Antibody variants against a bacterial HigA antidote protein

The target is a bacterial addiction module antidote protein of the HigA family, the antitoxin half of a toxin–antitoxin pair.

Target sequence: MREVPYPHPGEILLEEYLKPLGLTQYRLAKAIGVPAPRIGEIVAERRSITADTGLRLSRFFGQSPEFWTGLQASYDREMTRDLMADTLAAIVPWSELSKVTPAAKAAAPRAATSGKRSSRS

The starting design is an antibody Fv: VH: EVQLVESGGGLVQPGGSLRLSCAASGFTVRDSYMNWVRQAPGKGLEWVSWILYYYPFSYYADSVKGRFTISRDNAKNSLSLQMNSLRDEDTAVYYCARRSSSSSENGMDVWGQGTTVTVSS VL: DIQMTQSPSSVSASVGDRVTITCRASQGIYKLLAWYQQKPGKAPKFLIYAASNLASGVPSRFSGSGSGTDFTLTISSLQPEDFATYYCLQYLVGSYTFGGGTKVEIK

The predicted pose of the binder on its target:
């Protein structure tokens, strides 16, 4: 059973394809040449759809090659974003890092007496 | 009480851009597959795009790939279609339509009234 | 995209007639085919899913059949409210494809 926020690709495979077609997980696995436990784990939402499995599924169902792999990538991104929200917030963007850590963008040195420096402060 | 209302149609020159909106009431757009379907004057229906419930995984008809972008704004409970590089053949009435993700029926059961896009020199 | 060929493009019929509309897919789509009804100036109405299952509220005079590439919508006894254009839709591949439509007209 899916957790509320993000449908796993296994839910799409089960609810949109296997059930409407009356196609068992075993028959699907046999038809696309993968071990039956792989399909079972995908449907149970414990296994990701790899490029290998995704291409086999797309070929079998007559979909574009990127259908299942694209769906998996979207799921992975959204789930990972939620799981690592604090980690992402702690990463300093390059735009902020280049203000603090001088490289090619270093501020001019402070001058004690330069005539052009109206800094005073 | 369940309702969809499209807006944003109009006259635009070839090569131009237009953004359609679809406001939903009586249900939550985030929880549903959402679709755009168009119908050229005197012609049949043509599916344009869908976006999956919860996260922004989407799919497009070949005729619009790379030019159109489907999106939703969960805060506004609305669906959008950004249309770029418009062509004469994009002239149509554009409908938004819901597919309920929780129904045993896999159909577009709620439709808006349509908004008209005319692409003409 | 899968191509959907619908025939005939139109049919003239009288109330009470049996009307048959066909739809053919360019490749096998199993039973993942829907039917829609559209009246002039109105949005489409959902009729049938999975080739043969009636949507809620659809009268029993409508029936669908077929699998693979060849599909049929039948109206067993045409009623005045059934004069409309009918579209099939394949939904197997990520992209959906409508047929060209069949207009059912008063004879």
């Amino acid at each position: 059973m899916r957790e509320v926020p993000y449908p796993h690709p296994g839910e799409i495979l089960l609810e949109e394809y296997l059930k409407p077609l009356g196609l068992t997980q075993y028959r699907l696995a046999k038809a696309i040449g993968v071990p039956a436990p792989r399909i079972g784990e995908i449907v149970a939402e414990r296994r990701s759809i790899t490029a290998d499995t995704g291409l086999r599924l797309s070929r079998f169902f007559g979909q574009s090659p990127e259908f299942w792999t694209g769906l998996q990538a979207s799921y992975d991104r959204e789930m990972t974003r939620d799981l690592m929200a604090d980690t992402l917030a702690a990463i300093v963007p390059w735009s902020e890092l280049s203000k603090v850590t001088p490289a090619a963008k270093a501020a001019a040195p402070r001058a004690a007496t330069s005539g052009k420096r109206s800094s005073r402060s | 009480e369940v309702q969809l209302v499209e807006s944003g149609g109009g006259l635009v020159q070839p090569g131009g851009s237009l953004r359609l909106s679809c406001a939903a009431s009586g249900f939550t757009v985030r929880d549903s597959y959402m679709n755009w379907v168009r119908q050229a004057p005197g012609k049949g229906l043509e599916w344009v795009s869908w976006i999956l419930y919860y996260y922004p995984f989407s799919y497009y008809a070949d005729s619009v790939k790379g030019r159109f972008t489907i999106s939703r704004d969960n805060a506004k409970n609305s669906l959008s279609l950004q249309m770029n590089s418009l062509r004469d053949e994009d002239t149509a009435v554009y409908y938004c339509a819901r597919r309920s993700s929780s129904s045993s029926e896999n159909g577009m059961d709620v439709w808006g009234q349509g908004t008209t896009v005319t692409v003409s020199s | 995209d899968i191509q959907m060929t619908q025939s005939p493009s139109s049919v003239s019929a009288s109330v009470g007639d049996r009307v048959t509309i066909t739809c053919r897919a360019s490749q096998g789509i199993y039973k993942l085919l829907a039917w829609y009804q559209q009246k002039p100036g109105k949005a489409p109405k959902f009729l049938i899913y999975a080739a043969s299952n009636l949507a809620s509220g659809v009268p029993s005079r409508f029936s669908g059949s077929g699998s693979g590439t060849d599909f049929t919508l039948t109206i067993s006894s045409l009623q005045p409210e059934d004069f409309a254009t009918y579209y099939c839709l394949q939904y197997l591949v990520g992209s959906y494809t409508f047929g060209g439509g069949t207009k059912v007209e008063i004879k």

The site on the target combines helical surfaces, around Ile12 to Leu21 and Phe67 to Tyr75, with loops near Pro7 and Gln63. Numbering is sequential along each chain, and binder residues always carry the prefix VH or VL. Every gain, loss or lack of effect described here is an estimate from computation rather than a measurement, as is every structure. Each variant is compared with the working design, the best so far, which at first is the starting design.

1. What happens on changing VH Phe57 to Thr? The change is predicted to be deleterious. In CDR-H2, the phenylalanine ring rests against target Gly70, Leu71 and Ser74. The variant cannot be placed reliably on the target, so the loss of this hydrophobic cover is only a plausible explanation. The working design is unchanged.

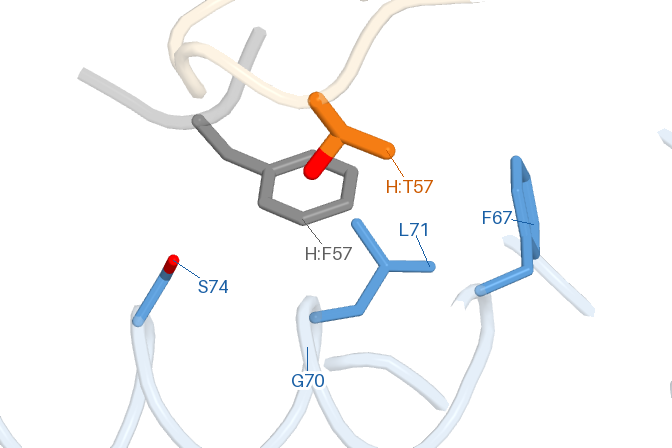
VH Phe57 to Thr, with the old side chain in gray, the new one in orange and target Phe67, Gly70, Leu71 and Ser74 in blue. Here and below, any dashes link polar atoms that lie close in one sampled model; some don't hold up in repeat predictions, and the text doesn't count them.

2. How does VL Gly94 to Lys fare? It too is predicted to be deleterious. This CDR-L3 glycine only grazes target Gln63 and Phe67, and lysine yields no dependable model of the complex. A long, charged side chain may be hard to accommodate here. Glycine stays.

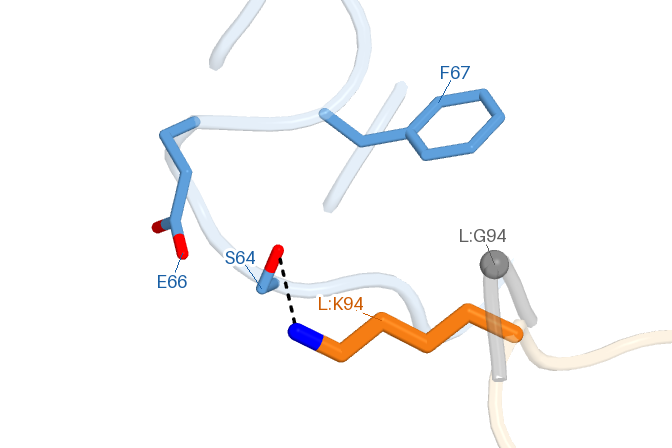
VL Gly94 to Lys, beside target Ser64, Glu66 and Phe67.

3. What is the effect of VL Tyr30 to Asn? It is predicted to be beneficial, and the variant becomes the working design. The CDR-L1 tyrosine lies against target Leu21, whereas asparagine hydrogen-bonds to the backbone of Pro20. The binder also shifts: VH Tyr33 and VH Tyr53 gain hydrogen bonds to target Glu16, while CDR-H2 loses packing against Arg2, Phe67 and Glu78. The benefit may come from this repositioning as well as from the new local bond.

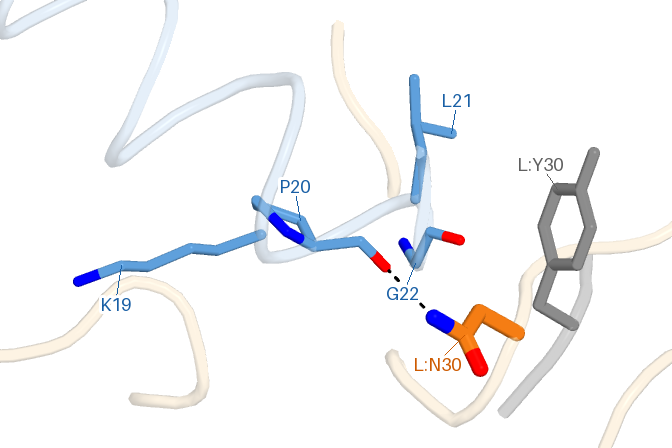
VL Tyr30 to Asn near target Lys19, Pro20, Leu21 and Gly22, with the old binder laid onto the new pose.

4. What follows from VH Tyr53 to Asn? A deleterious effect is predicted, so tyrosine is kept. It packs against target Pro7, Ile12 and Glu16 and hydrogen-bonds to that glutamate. The variant's placement is uncertain, but asparagine is probably too small to supply both the packing and the bond.

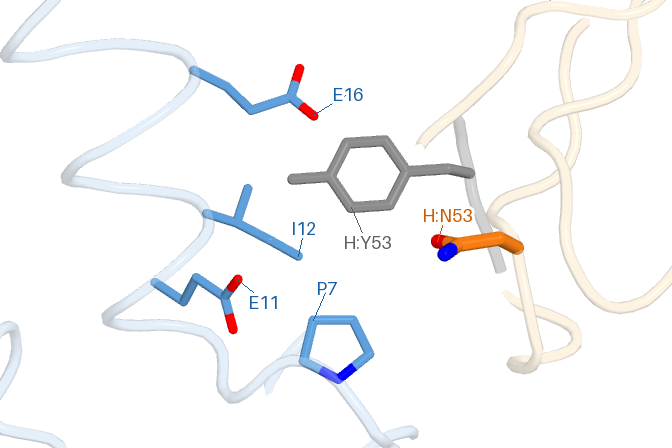
VH Tyr53 to Asn, with target Pro7, Glu11, Ile12 and Glu16.

5. How does VH Tyr59 to Asn compare with the working design? It is predicted to be deleterious and is set aside. Tyrosine only brushes target Tyr17 and Gln63, and asparagine makes no lasting contact, yet the binder moves. VH Tyr33 and VH Tyr53 lose their bonds to target Glu16, and VH Ser104 loses its bond to the Glu15 backbone. A new salt bridge from VH Arg99 to Glu16 and packing of VL Leu32 against Leu21 apparently do not compensate.

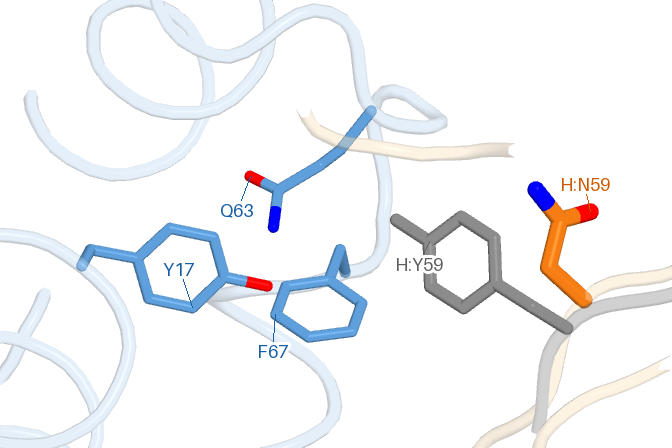
VH Tyr59 to Asn, near target Tyr17, Gln63 and Phe67.

6. What does VH Phe57 to Leu do? The prediction is strongly deleterious, and phenylalanine remains. Its ring now covers target Gly70 and Leu71, while the leucine variant has no trustworthy docked arrangement. Hydrophobic character alone seems insufficient here, perhaps because a branched chain fits this helical surface differently from a flat ring.

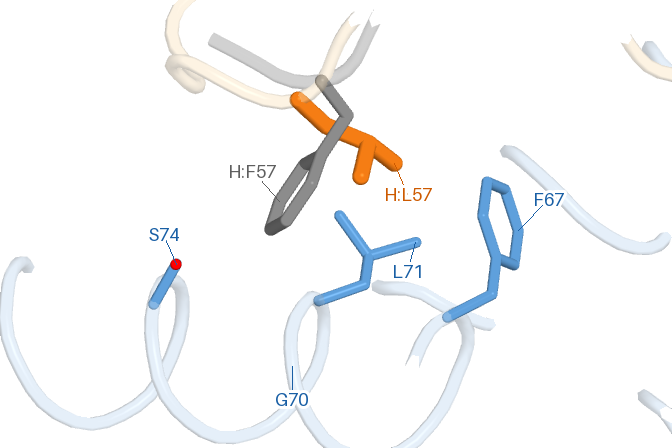
VH Phe57 to Leu, beside target Phe67, Gly70, Leu71 and Ser74.

7. What comes of VL Gly94 to Asn? This change is predicted to be strongly beneficial and is carried forward. Glycine has no persistent contact in the working design, but asparagine hydrogen-bonds to target Tyr17 and the backbone of Phe61. Next door, VL Val93 gains packing against target Leu21. A compact amide, able to donate and accept hydrogen bonds, appears well matched to these polar groups.

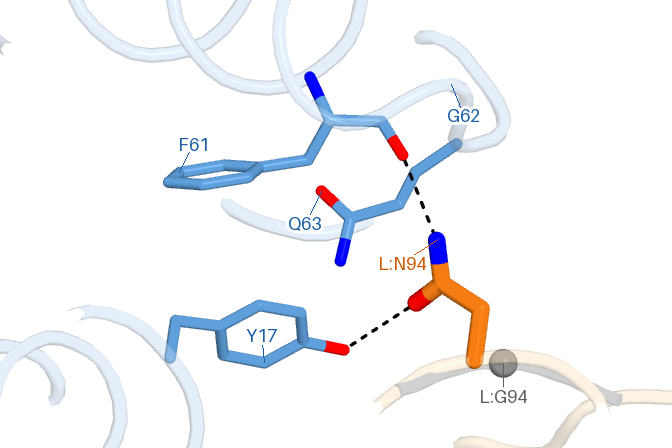
VL Gly94 to Asn, with target Tyr17, Phe61, Gly62 and Gln63.

8. How does the design respond to VH Tyr53 to Arg? The change is predicted to be strongly deleterious and is dropped. Tyrosine still lies against target Pro7, Ile12 and Glu16, bonding to the last. Arginine could in principle pair with the glutamate, but no reliable complex emerges. Taken with the asparagine variant at this position, this suggests that polar groups cannot stand in for the ring.

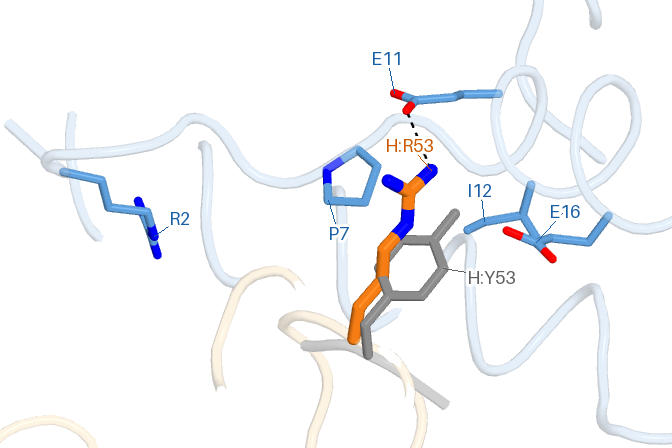
VH Tyr53 to Arg, among target Arg2, Pro7, Glu11, Ile12 and Glu16.

9. What is the result of VH Tyr55 to Met? It is predicted to be neutral, so the working design keeps tyrosine. That residue hydrogen-bonds to the target Pro7 backbone and packs against Pro7, Leu71, Ser74 and Tyr75. Methionine lacks the bond but touches Tyr6, Pro7, Tyr75 and Glu78. Elsewhere, VH Tyr53 trades target Glu16 for Glu11, VH Tyr54 loses a bond to Glu78, and VH Trp50 and VH Leu52 gain packing against Phe67 and Pro7, respectively. Gains and losses seem to cancel.

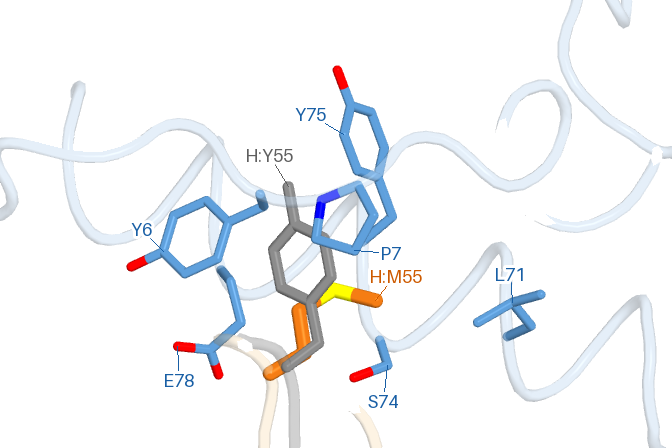
VH Tyr55 to Met near target Tyr6, Pro7, Leu71, Ser74, Tyr75 and Glu78, with the old binder laid onto the new pose.

10. What does VH Phe57 to Thr do in the present working design? Here it is predicted to be beneficial, and it is adopted. Phenylalanine contacts target Phe67, Gly70 and Leu71, and threonine keeps only Phe67. However, VH Trp50 gains packing against Phe67, VH Arg99 forms a salt bridge with Glu16, and VL Asn94 adds a bond to Gln63, although VH Tyr33 loses its bond and packing with Glu16. Only the two VL asparagines distinguish this from variant 1, so they may anchor the binder in a way that lets a smaller residue help its neighbours settle.

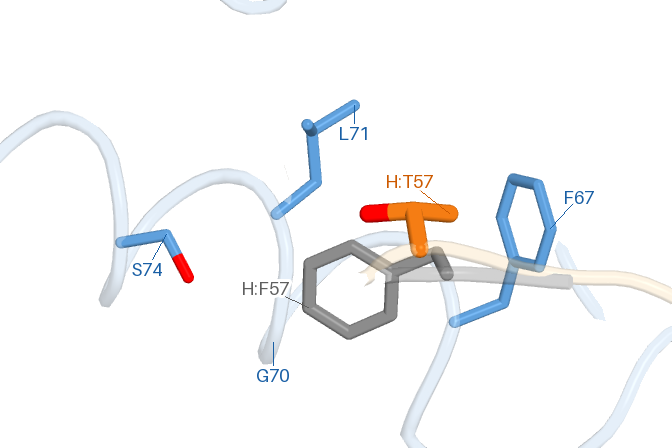
VH Phe57 to Thr, with target Phe67, Gly70, Leu71 and Ser74.

11. How does VH Tyr55 to Pro turn out? A strongly deleterious effect is predicted, and tyrosine stays. It spans target Tyr6, Pro7, Leu71, Ser74 and Tyr75 while bonding to the Pro7 backbone. The variant's contacts cannot be assigned with confidence, but proline lacks that reach and may also distort CDR-H2.

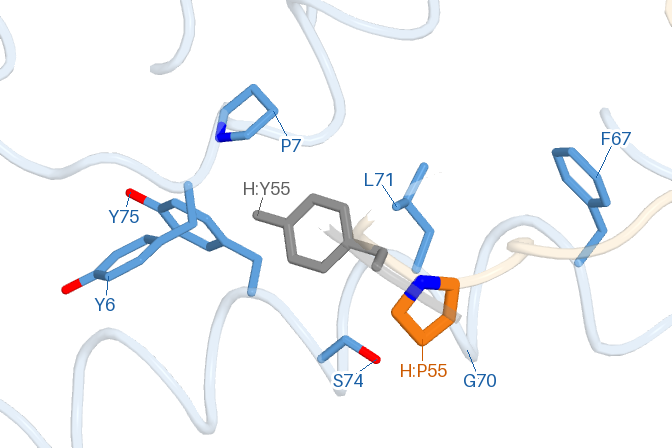
VH Tyr55 to Pro, laid onto the earlier design's pose, near target residues including Tyr6, Pro7, Leu71, Ser74 and Tyr75.

12. What does VH Tyr55 to Met do in the present working design? It is predicted to be strongly deleterious and is not kept. The same tyrosine packing and backbone bond are at stake, and methionine gives no convincing placement. The only difference from variant 9 is VH Thr57. Possibly, once VH Phe57 no longer covers target Leu71, the binder depends more on VH Tyr55 to hold that helix.

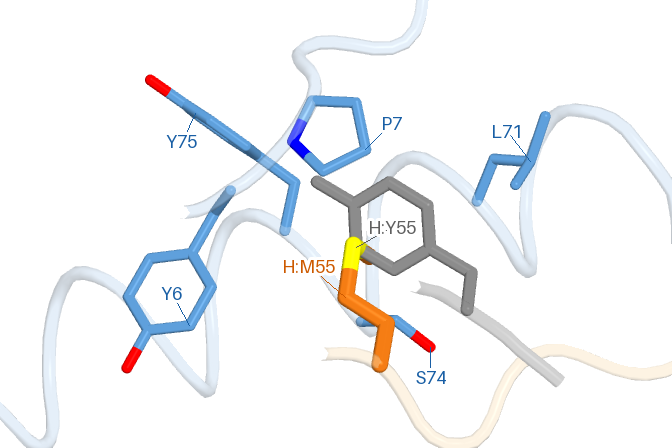
VH Tyr55 to Met, beside target Tyr6, Pro7, Leu71, Ser74 and Tyr75.

13. What happens with VL Asn94 to His? The predicted effect is strongly deleterious, so asparagine is retained. Its hydrogen bonds to target Tyr17, Gln63 and the Phe61 backbone give way to simple packing against Gln63. VH Trp50 also loses contact with Phe67, and VH Tyr59 loses a bond to the Gly62 backbone, though VH Tyr33 gains packing against Glu16. The bulkier imidazole presumably cannot reproduce the amide's bonding geometry.

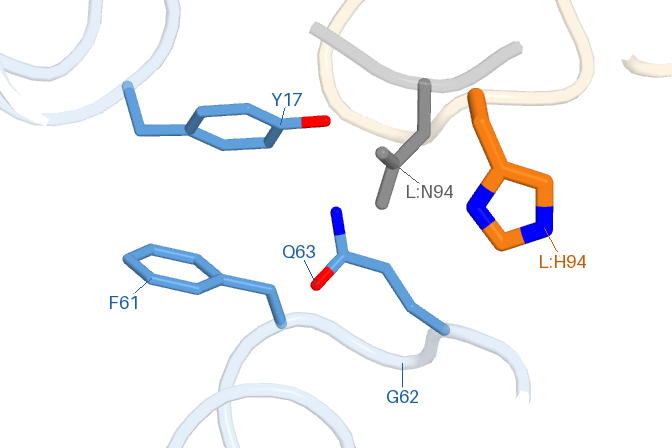
VL Asn94 to His, with target Tyr17, Phe61, Gly62 and Gln63.

14. What is the effect of VH Tyr33 to Phe? It is predicted to be neutral, leaving the working design as it is. Either ring in this CDR-H1 position makes only glancing contact with target Glu16, so the hydroxyl appears dispensable at this stage. VH Ser104 loses its bond to the target Glu15 backbone and VL Leu92 its packing against Pro20, at no evident cost.

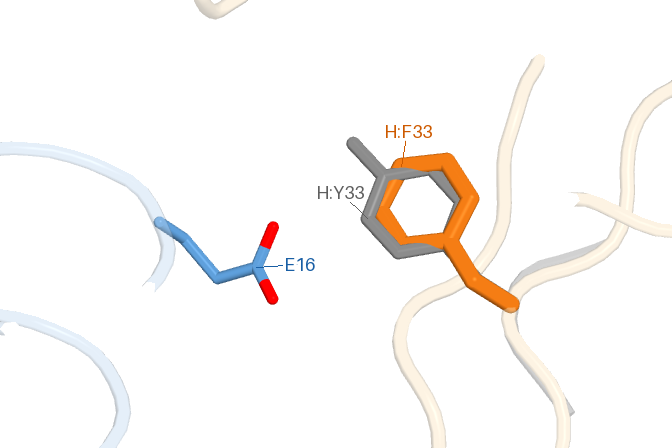
VH Tyr33 to Phe, next to target Glu16.

The best design overall is variant 10, which combines VL Tyr30 to Asn, VL Gly94 to Asn and VH Phe57 to Thr. It is predicted to be far better than the start, and its interface is modelled with confidence.

Its sequence: VH: EVQLVESGGGLVQPGGSLRLSCAASGFTVRDSYMNWVRQAPGKGLEWVSWILYYYPTSYYADSVKGRFTISRDNAKNSLSLQMNSLRDEDTAVYYCARRSSSSSENGMDVWGQGTTVTVSS VL: DIQMTQSPSSVSASVGDRVTITCRASQGINKLLAWYQQKPGKAPKFLIYAASNLASGVPSRFSGSGSGTDFTLTISSLQPEDFATYYCLQYLVNSYTFGGGTKVEIK

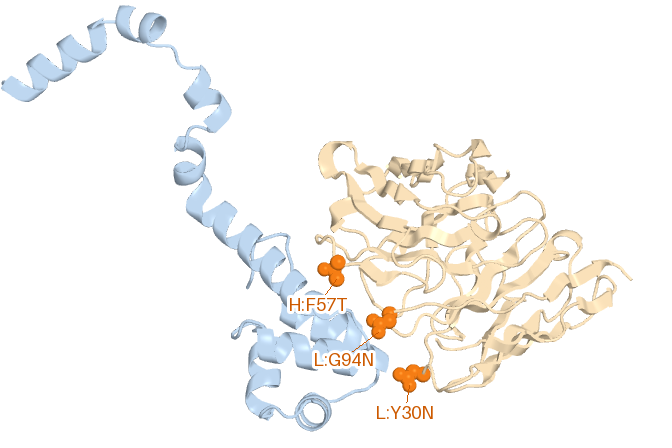
The whole final complex, with the target in pale blue, the binder in pale orange and the side chains that differ from the start as orange spheres.

Against this target, the predictions favor an aromatic CDR-H2 paired with short, polar VL side chains. VH Tyr53 covers target Pro7, Ile12 and Glu16, and VH Tyr55 links the Pro7 loop to the helix bearing Leu71 and Tyr75, each combining ring packing with a hydrogen bond. Asparagine is favored at VL position 30, facing the target Pro20 backbone, and especially at VL position 94, among Tyr17, Phe61 and Gln63. With both in place, the small VH Thr57 is preferred beside target Phe67. VH Trp50, VH Tyr54, the VH Arg99 salt bridge and hydrophobic VL contacts around target Pro20 and Leu21 support the modelled interface, though no variant tests them directly.

The predictions disfavor asparagine or arginine at VH position 53, proline at VH 55, leucine at VH 57, asparagine at VH 59, and lysine or histidine at VL 94. Methionine at VH 55 is tolerated alongside VH Phe57 but not VH Thr57, so each side chain is best judged together with the rest of the interface.